A nanobody against a Roadblock/LAMTOR2 domain protein

Let's begin with the surface our nanobody covers: an exposed beta strand, a neighbouring loop, and helices that offer both hydrophobic and charged side chains. It belongs to a Roadblock/LAMTOR2 domain-containing protein from Rhodobacterales.

Here is the target: MSIVEKLDSLRAAAPGCSLAAFGDLNTRLVLRTSAARPWPQERLDELCMQAARCFASADSPGVAEHFLEEGARIDQAILLEPSEVRLFLRAPEEESDLLCVVCHSVGDFERVERLARDTVRIL

And here is the starting nanobody: QVQLVESGGGSVQAGGSLRLSCAASGNTSRIKATGWFRQAPGKEREGVAALRKSKRSLYYADSVKGRFTVSLDNAKNTVYLQMNSLKPEDTALYYCAADRYVSSLGILRADEYSYWGQGTQVTVSA

Predicted starting complex, target first:
Amino acid sequence: MSIVEKLDSLRAAAPGCSLAAFGDLNTRLVLRTSAARPWPQERLDELCMQAARCFASADSPGVAEHFLEEGARIDQAILLEPSEVRLFLRAPEEESDLLCVVCHSVGDFERVERLARDTVRIL
Amino acid sequence: QVQLVESGGGSVQAGGSLRLSCAASGNTSRIKATGWFRQAPGKEREGVAALRKSKRSLYYADSVKGRFTVSLDNAKNTVYLQMNSLKPEDTALYYCAADRYVSSLGILRADEYSYWGQGTQVTVSA
């Protein structure tokens, strides 16, 4: 199954999700999308930049060193807006791999978080 | 019983940066959510950023996206709020709050939190 097909499957399982995108945090590029309506490239670039900023501070040398108990780092960030929720996930094995999910309806957001986490593991 | 102490507040010019700390003490082993809230004079207290430790998840209000970042030092039981590109609108009393469990959609709602610090003042001048 292609990356686009996996993104399409995520959106099909999460009907409030208007965009699912796969990107690279190092280059800050969105590489593949599944969307209800096409997003302009400038909007996709902004989305990837937002994700990169969220994770950059969490990965600061002094701060990252102190997440000892879990042996792990922050791998999820959420922007809570009045009309939408933006979810950013980085892959556990390829930390530059980014999944972005934008939802306009969030009836069961814990389910969307679970679906997205399952998706990012198989991209 | 959990006690929260904020520090790091102060005065700064617009465009500047501040780092707030929220140190937790007492029975902290069950604390899984920490949130940062602010209240400007004449306004309601609003959630600006939060962390769910067990989910390794950060949460941000739209008003601070790209400018504020939350991080965690588990060894010190301390959650930080890094505030960059500060604006006069960011002037407020900043509080940290904590609870055993808060859902993702409730994480920036003040009524979801049981433990509160006394607050630290942030003042941003033009």
């Amino acid at each position: 199954m292609s990356i686009v097909e996996k993104l399409d499957s995520l959106r099909a399982a999460a009907p409030g999700c208007s965009l699912a995108a796969f990107g690279d945090l190092n280059t800050r590029l969105v590489l593949r999308t599944s969307a209800a309506r096409p997003w302009p490239q400038e909007r996709l670039d902004e989305l990837c930049m937002q994700a990169a900023r969220c994770f950059a501070s969490a990965d600061s040398p002094g701060v990252a060193e102190h997440f000892l108990e879990e042996g792990a780092r922050i791998d999820q960030a959420i922007l809570l807006e009045p009309s939408e929720v933006r979810l950013f996930l980085r892959a556990p094995e390829e930390e530059s791999d980014l999944l972005c999910v934008v939802c306009h309806s969030v009836g069961d957001f814990e389910r969307v978080e679970r679906l997205a986490r399952d998706t990012v593991r198989i991209l | 019983q959990v006690q929260l102490v904020e520090s790091g507040g102060g005065s700064v010019q617009a465009g500047g940066s501040l780092r707030l700390s929220c140190a937790a003490s007492g029975n902290t082993s069950r604390i899984k959510a920490t949130g940062w809230f602010r209240q400007a004079p004449g306004k309601e207290r609003e959630g600006v950023a939060a962390l769910r430790k067990s989910k390794r998840s950060l949460y941000y209000a739209d008003s601070v996206k790209g400018r504020f970042t939350v991080s965690l030092d588990n060894a010190k039981n301390t959650v930080y709020l890094q505030m960059n590109s500060l604006k006069p609108e960011d002037t407020a009393l900043y509080y940290c709050a904590a609870d055993r469990y808060v859902s993702s959609l409730g994480i920036l709602r003040a009524d979801e939190y049981s433990y509160w610090g006394q607050g630290t003042q942030v003042t941003v001048s033009a």

We number each chain sequentially, without an antibody scheme. The binder's CDR2 and the framework after it pair, backbone to backbone, with target Asp75 through Leu80, while CDR3 reaches target Phe109 and Glu110. Every structure here is a computed model, and every outcome is predicted from such models rather than measured.

Design 1. We start with L58T, L105W and L108M. In CDR2, Leu58 pairs with the target strand and rests against its Ile74 and Ala77. In CDR3, Leu105 touches target Val106 and Phe109, and Leu108 touches target Leu80. The predicted hold on the target is far looser. No reliable pose emerges, so we cannot apportion blame, and we keep the starting design.

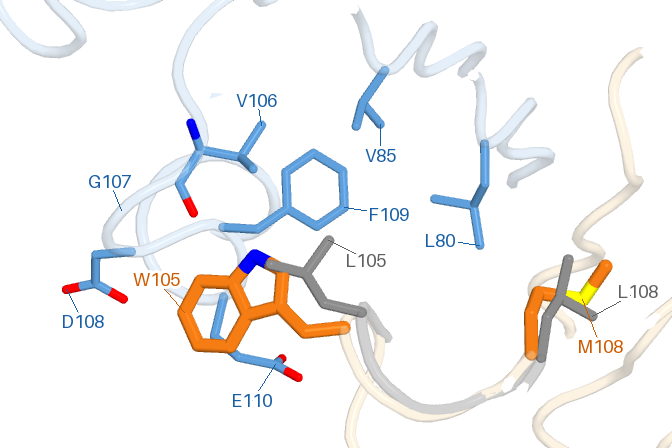
L105W and L108M on the earlier pose near target Leu80 and Phe109, with old side chains gray, new ones orange and target residues blue. In every panel, a dashed line is a polar contact in that particular model; some don't hold up in repeat predictions, and the text doesn't count them.

Design 2. L58A and L105I replace the leucines lying against target Ile74 and Phe109, respectively. Together they are predicted to weaken binding greatly. Again the binder has no dependable placement. Alanine is shorter and isoleucine branches closer to the backbone, so either might spoil the fit.

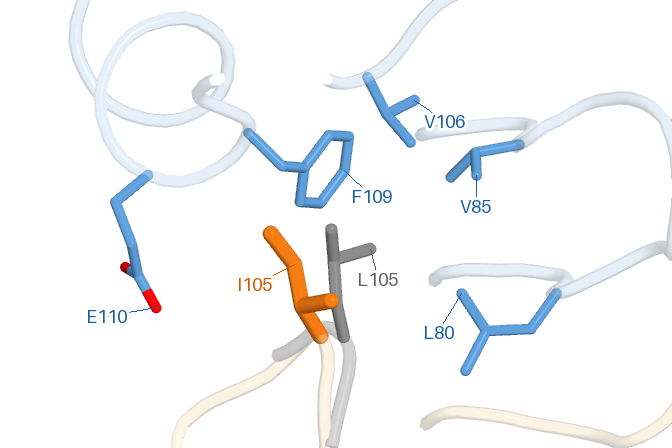
L105I on the earlier pose, near target Val106 and Phe109.

Design 3. Now take L58Q alone, at the leucine touching target Ile74 and Ala77. In this variant, modelled recognition is far poorer. We have no trustworthy contacts to inspect, but burying a polar amide among hydrophobic neighbours is probably costly.

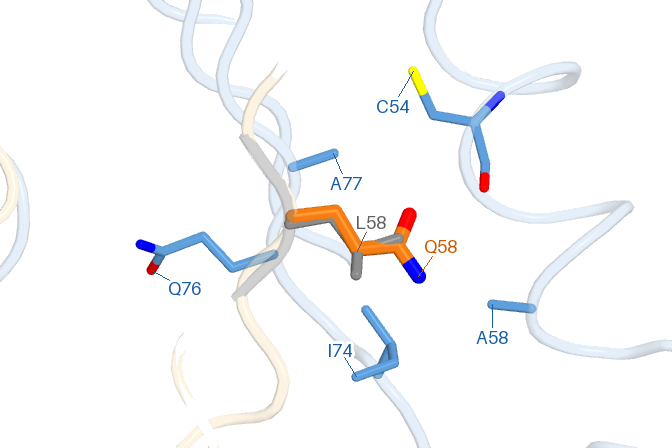
L58Q on the earlier pose, near target Cys54, Ile74 and Ala77.

Design 4. K53P and S57A both sit in CDR2. Lys53 has no lasting contact, while Ser57 hydrogen-bonds to target Gln76. Predicted affinity goes up, making this the best design so far. Ala57 still leans on Gln76, and Pro53 has no regular partner. Binder Lys55 gains a salt bridge to target Glu113, although binder Lys65 loses its bridge and Ser104 its hydrogen bonds. Proline may stiffen the loop, but neither edit is tested alone.

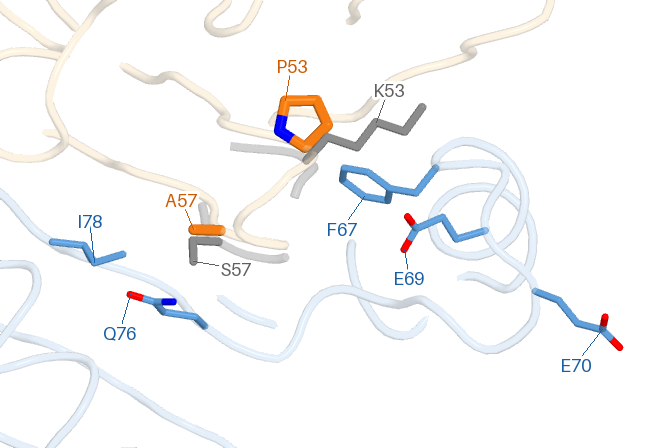
S57A and K53P, with target Phe67, Gln76 and Ile78.

Design 5. From there we make R52F, R56G, A57S and R109E. Arg52 and Arg56 form salt bridges with target Glu110 and Asp75, respectively; Ala57 touches target Gln76, and CDR3's Arg109 has no steady partner. The computed grip is much looser. No convincing pose remains, and removing two salt bridges is a plausible cause.

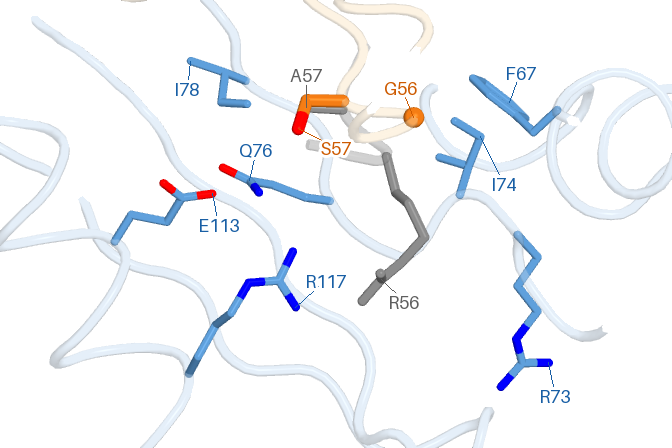
R56G and A57S on the earlier pose, near target Arg73, Gln76 and Arg117.

Design 6. Next come P53M and Y59M in CDR2. Pro53 has no consistent contact, whereas Tyr59 lies across target Ile78 and Leu80. The pair is expected to weaken binding sharply. Without a reliable pose, we can only suspect the loss of the aromatic ring, of proline's rigidity, or of both.

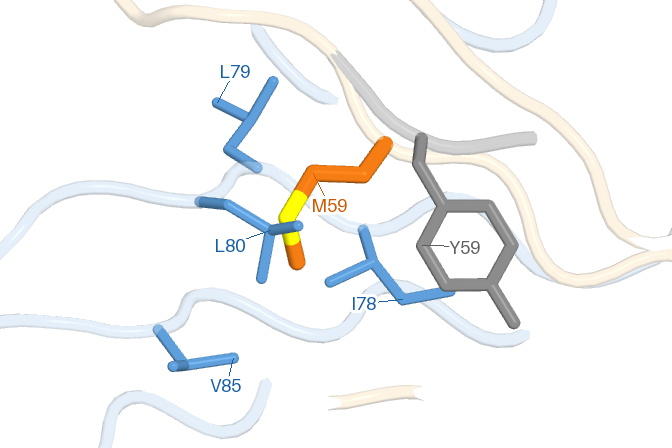
Y59M on the earlier pose, beside target Ile78 and Leu80.

Design 7. Consider R56Y, L58H and L108I. Arg56 bridges to target Asp75, Leu58 meets target Ile74, and Leu108 meets target Leu80. Predicted recognition is much poorer here. The binder's placement is uncertain, though the missing charge and a polar ring at position 58 could both contribute.

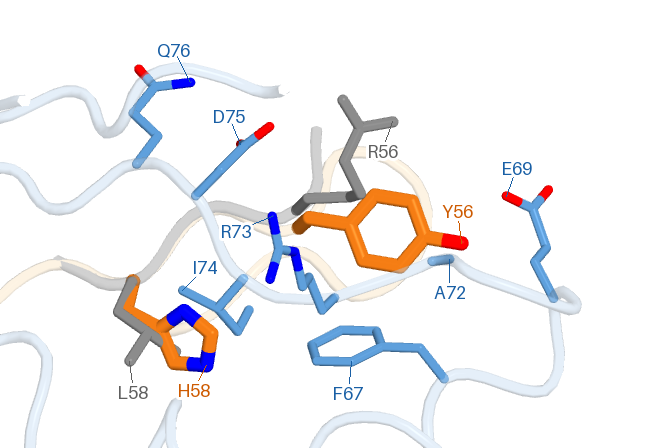
R56Y and L58H on the earlier pose, near target Ile74 and Asp75.

Design 8. S103E changes a CDR3 serine with no lasting target contact. Computed affinity rises, and we carry this edit forward. Glu103 has no steady partner either, but framework Asp62 regains a backbone hydrogen bond with target Leu80. The benefit may be indirect; local contacts don't explain it.

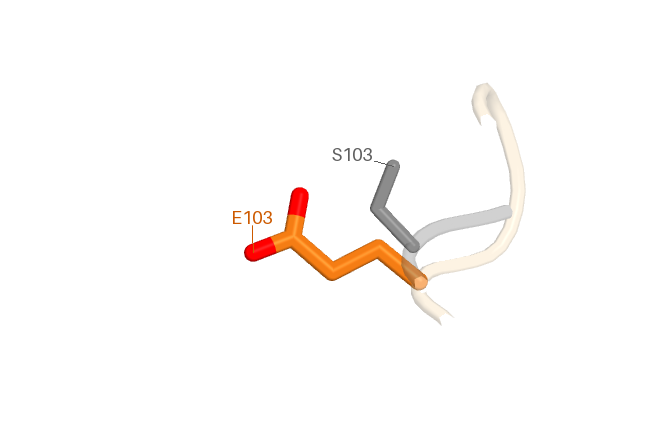
S103E, with no target residue close enough to be drawn.

Design 9. A57S, L105F and L108M alter residues touching, in turn, the target's Gln76, its Val106 and Phe109, and its Leu80. The modelled hold becomes far looser. Ser57 hydrogen-bonds to Gln76 and Met108 keeps Leu80, but Phe105 only grazes target Val106 and Glu110. That glutamate also loses its bridge to binder Lys55 and has binder Glu103 nearby. Perhaps the rigid ring fits badly and shifts CDR3.

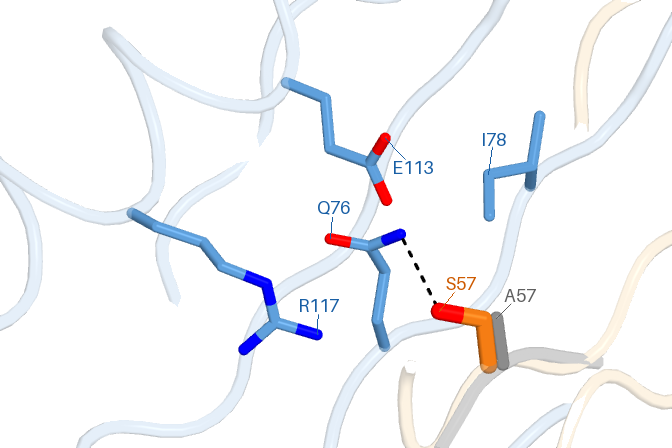
A57S, with target Gln76, Ile78, Glu113 and Arg117.

Design 10. L105N isolates the leucine that sits on target Val106 and Phe109. It weakens predicted binding. Asn105 merely brushes Val106, and binder Lys55 loses its bridge to target Glu113. A new hydrogen bond from binder Ser104 to target Glu110 apparently cannot repay the lost hydrophobic contact.

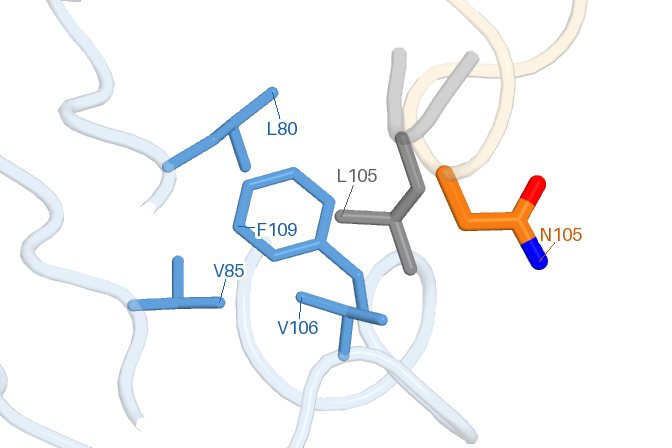
L105N, with target Val106 and Phe109.

Design 11. L105M and I107L change that same leucine on target Phe109, plus a CDR3 isoleucine that skims target Leu80. In this variant, computed recognition is poorer. Met105 reaches target Leu80, Val85 and Phe109, Leu107 has no stable contact, and binder Asp62 loses its backbone bond to Leu80. The rearranged packing may disturb the end of the strand pairing.

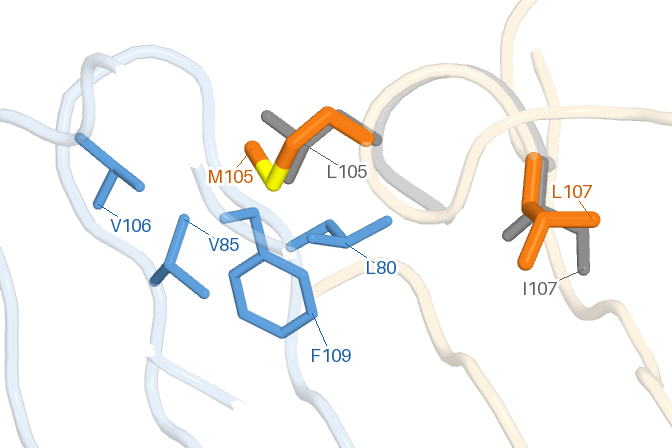
L105M and I107L, with target Leu80, Val85 and Phe109.

Design 12. Now we combine K55R, L58A and R109E. Lys55 bridges to target Glu110 and Glu113, and its backbone bonds to target Arg117. Leu58 touches the target's Ala58 and Ile74, while Arg109 has no regular contact. Predicted affinity goes down. Arg55 keeps both bridges but not the Arg117 bond, and Glu109 finds no partner. The new alanine preserves the backbone pairing but loses the side-chain packing, which is the likely cost.

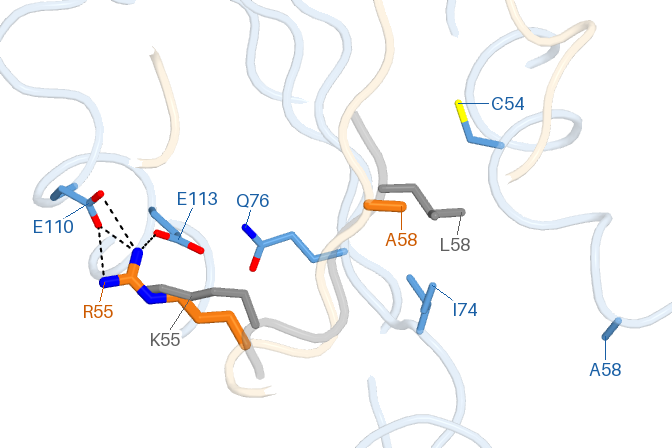
L58A and K55R, with target Ile74, Glu110 and Glu113.

Design 13. Here the edits are K55R, L58V, Y101E and R109E. Again Lys55 faces the target's glutamates and Leu58 its Ile74; neither Tyr101 nor Arg109 in CDR3 has a steady contact. The predicted hold is tighter, giving us a new best design so far. Val58 nestles against target Ile74 and Ala77, Arg55 keeps both bridges, and binder Ser104 bonds to target Glu113. Neither new glutamate engages the target. Valine probably fills space that alanine leaves empty, but Y101E also separates this design from the previous one.

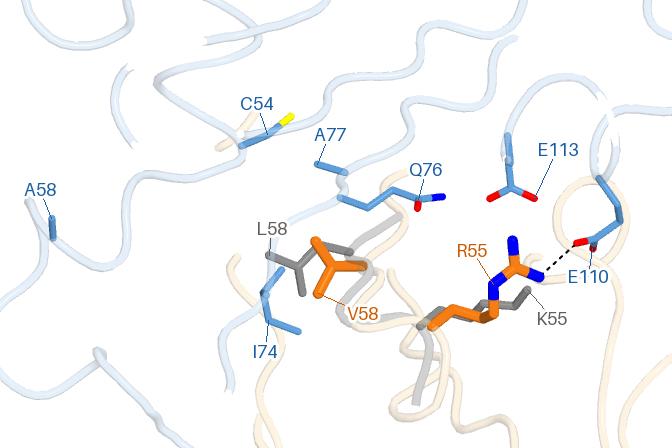
L58V and K55R, with target Ile74, Ala77, Glu110 and Glu113.

Design 14. We add P53S, A57S and L108F. By now Pro53 touches target Phe67, with Ala57 on target Gln76 and Leu108 on target Leu80. These edits strengthen modelled binding, and we keep them. All three contacts survive, while Ser53 adds a hydrogen bond to the Phe67 backbone and Ser57 one to Gln76. Binder Asp62 and Glu103 settle against target Pro82 and Glu110, though Arg55 loses its bridge to target Glu113. The new hydrogen bonds may help, but no single edit can claim the gain.

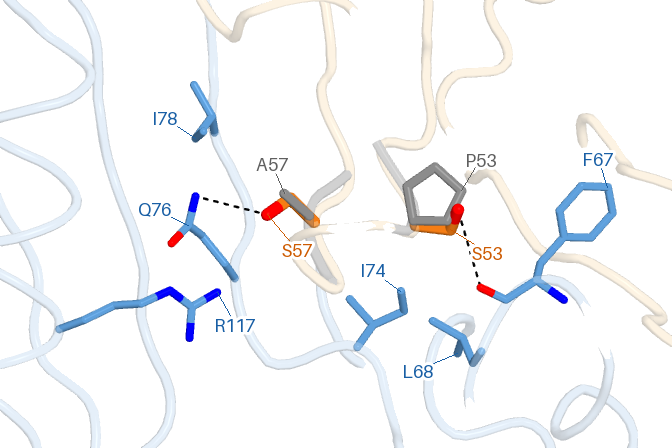
A57S and P53S, with target Phe67 and Gln76.

Design 15. Take I31S, R56Q, V58M and S104D. In CDR1, Ile31 grazes target Phe67. Arg56 bridges to target Asp75, Val58 touches target Ile74 and Ala77, and Ser104 bonds to target Glu110 and Glu113. Expected affinity falls steeply. Ser31 loses touch, Gln56 keeps only its backbone bonds, and Asp104 puts a negative charge beside both glutamates. Met58 packs more widely, adding target Cys54, Phe55 and Ala58, but repulsion and the lost Asp75 bridge probably dominate.

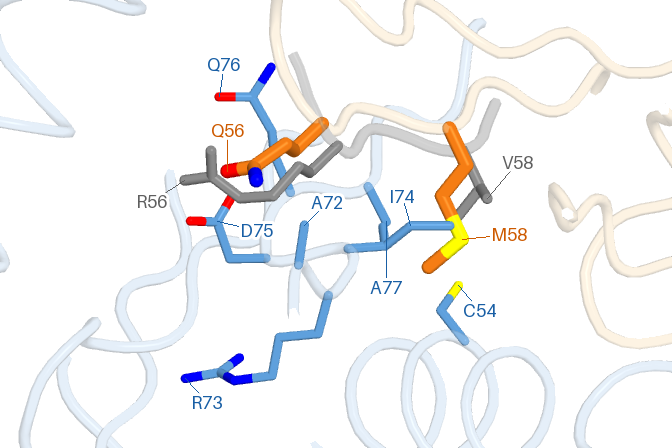
R56Q and V58M, with target Cys54, Ile74, Asp75 and Ala77.

So the best overall is design 14, predicted to bind far better than the start. Its net edits are K53S, K55R, L58V, Y101E, S103E, L108F and R109E.

Here is its sequence: QVQLVESGGGSVQAGGSLRLSCAASGNTSRIKATGWFRQAPGKEREGVAALRSSRRSVYYADSVKGRFTVSLDNAKNTVYLQMNSLKPEDTALYYCAADREVESLGIFEADEYSYWGQGTQVTVSA

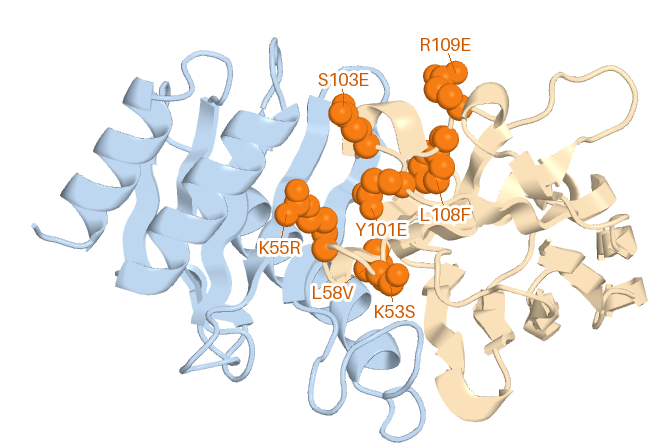
The whole final complex, target pale blue and binder pale orange, with side chains that differ from the start as orange spheres.

What, then, does this target want? The predictions favor backbone pairing between binder positions 56, 58, 60 and 62 and the target strand. They favor a medium-sized aliphatic residue at binder position 58, valine or leucine, against target Ile74, and leucine at 105 against target Phe109. Binder Tyr59, Tyr60 and a hydrophobic residue at 108 cover the strand's nonpolar side chains. Around that core, the favored design has Arg52 and Arg56 facing target Glu110 and Asp75, and small hydrogen-bonding serines at 53, 57 and 104, although none of these is tested alone.

The predictions argue most directly against polar amides at binder positions 58 and 105. Less certainly, because those edits come in groups, they argue against shrinking position 58 to alanine, putting an aromatic ring at 105, giving up Arg56, or placing an acid at 104 beside the target's glutamates.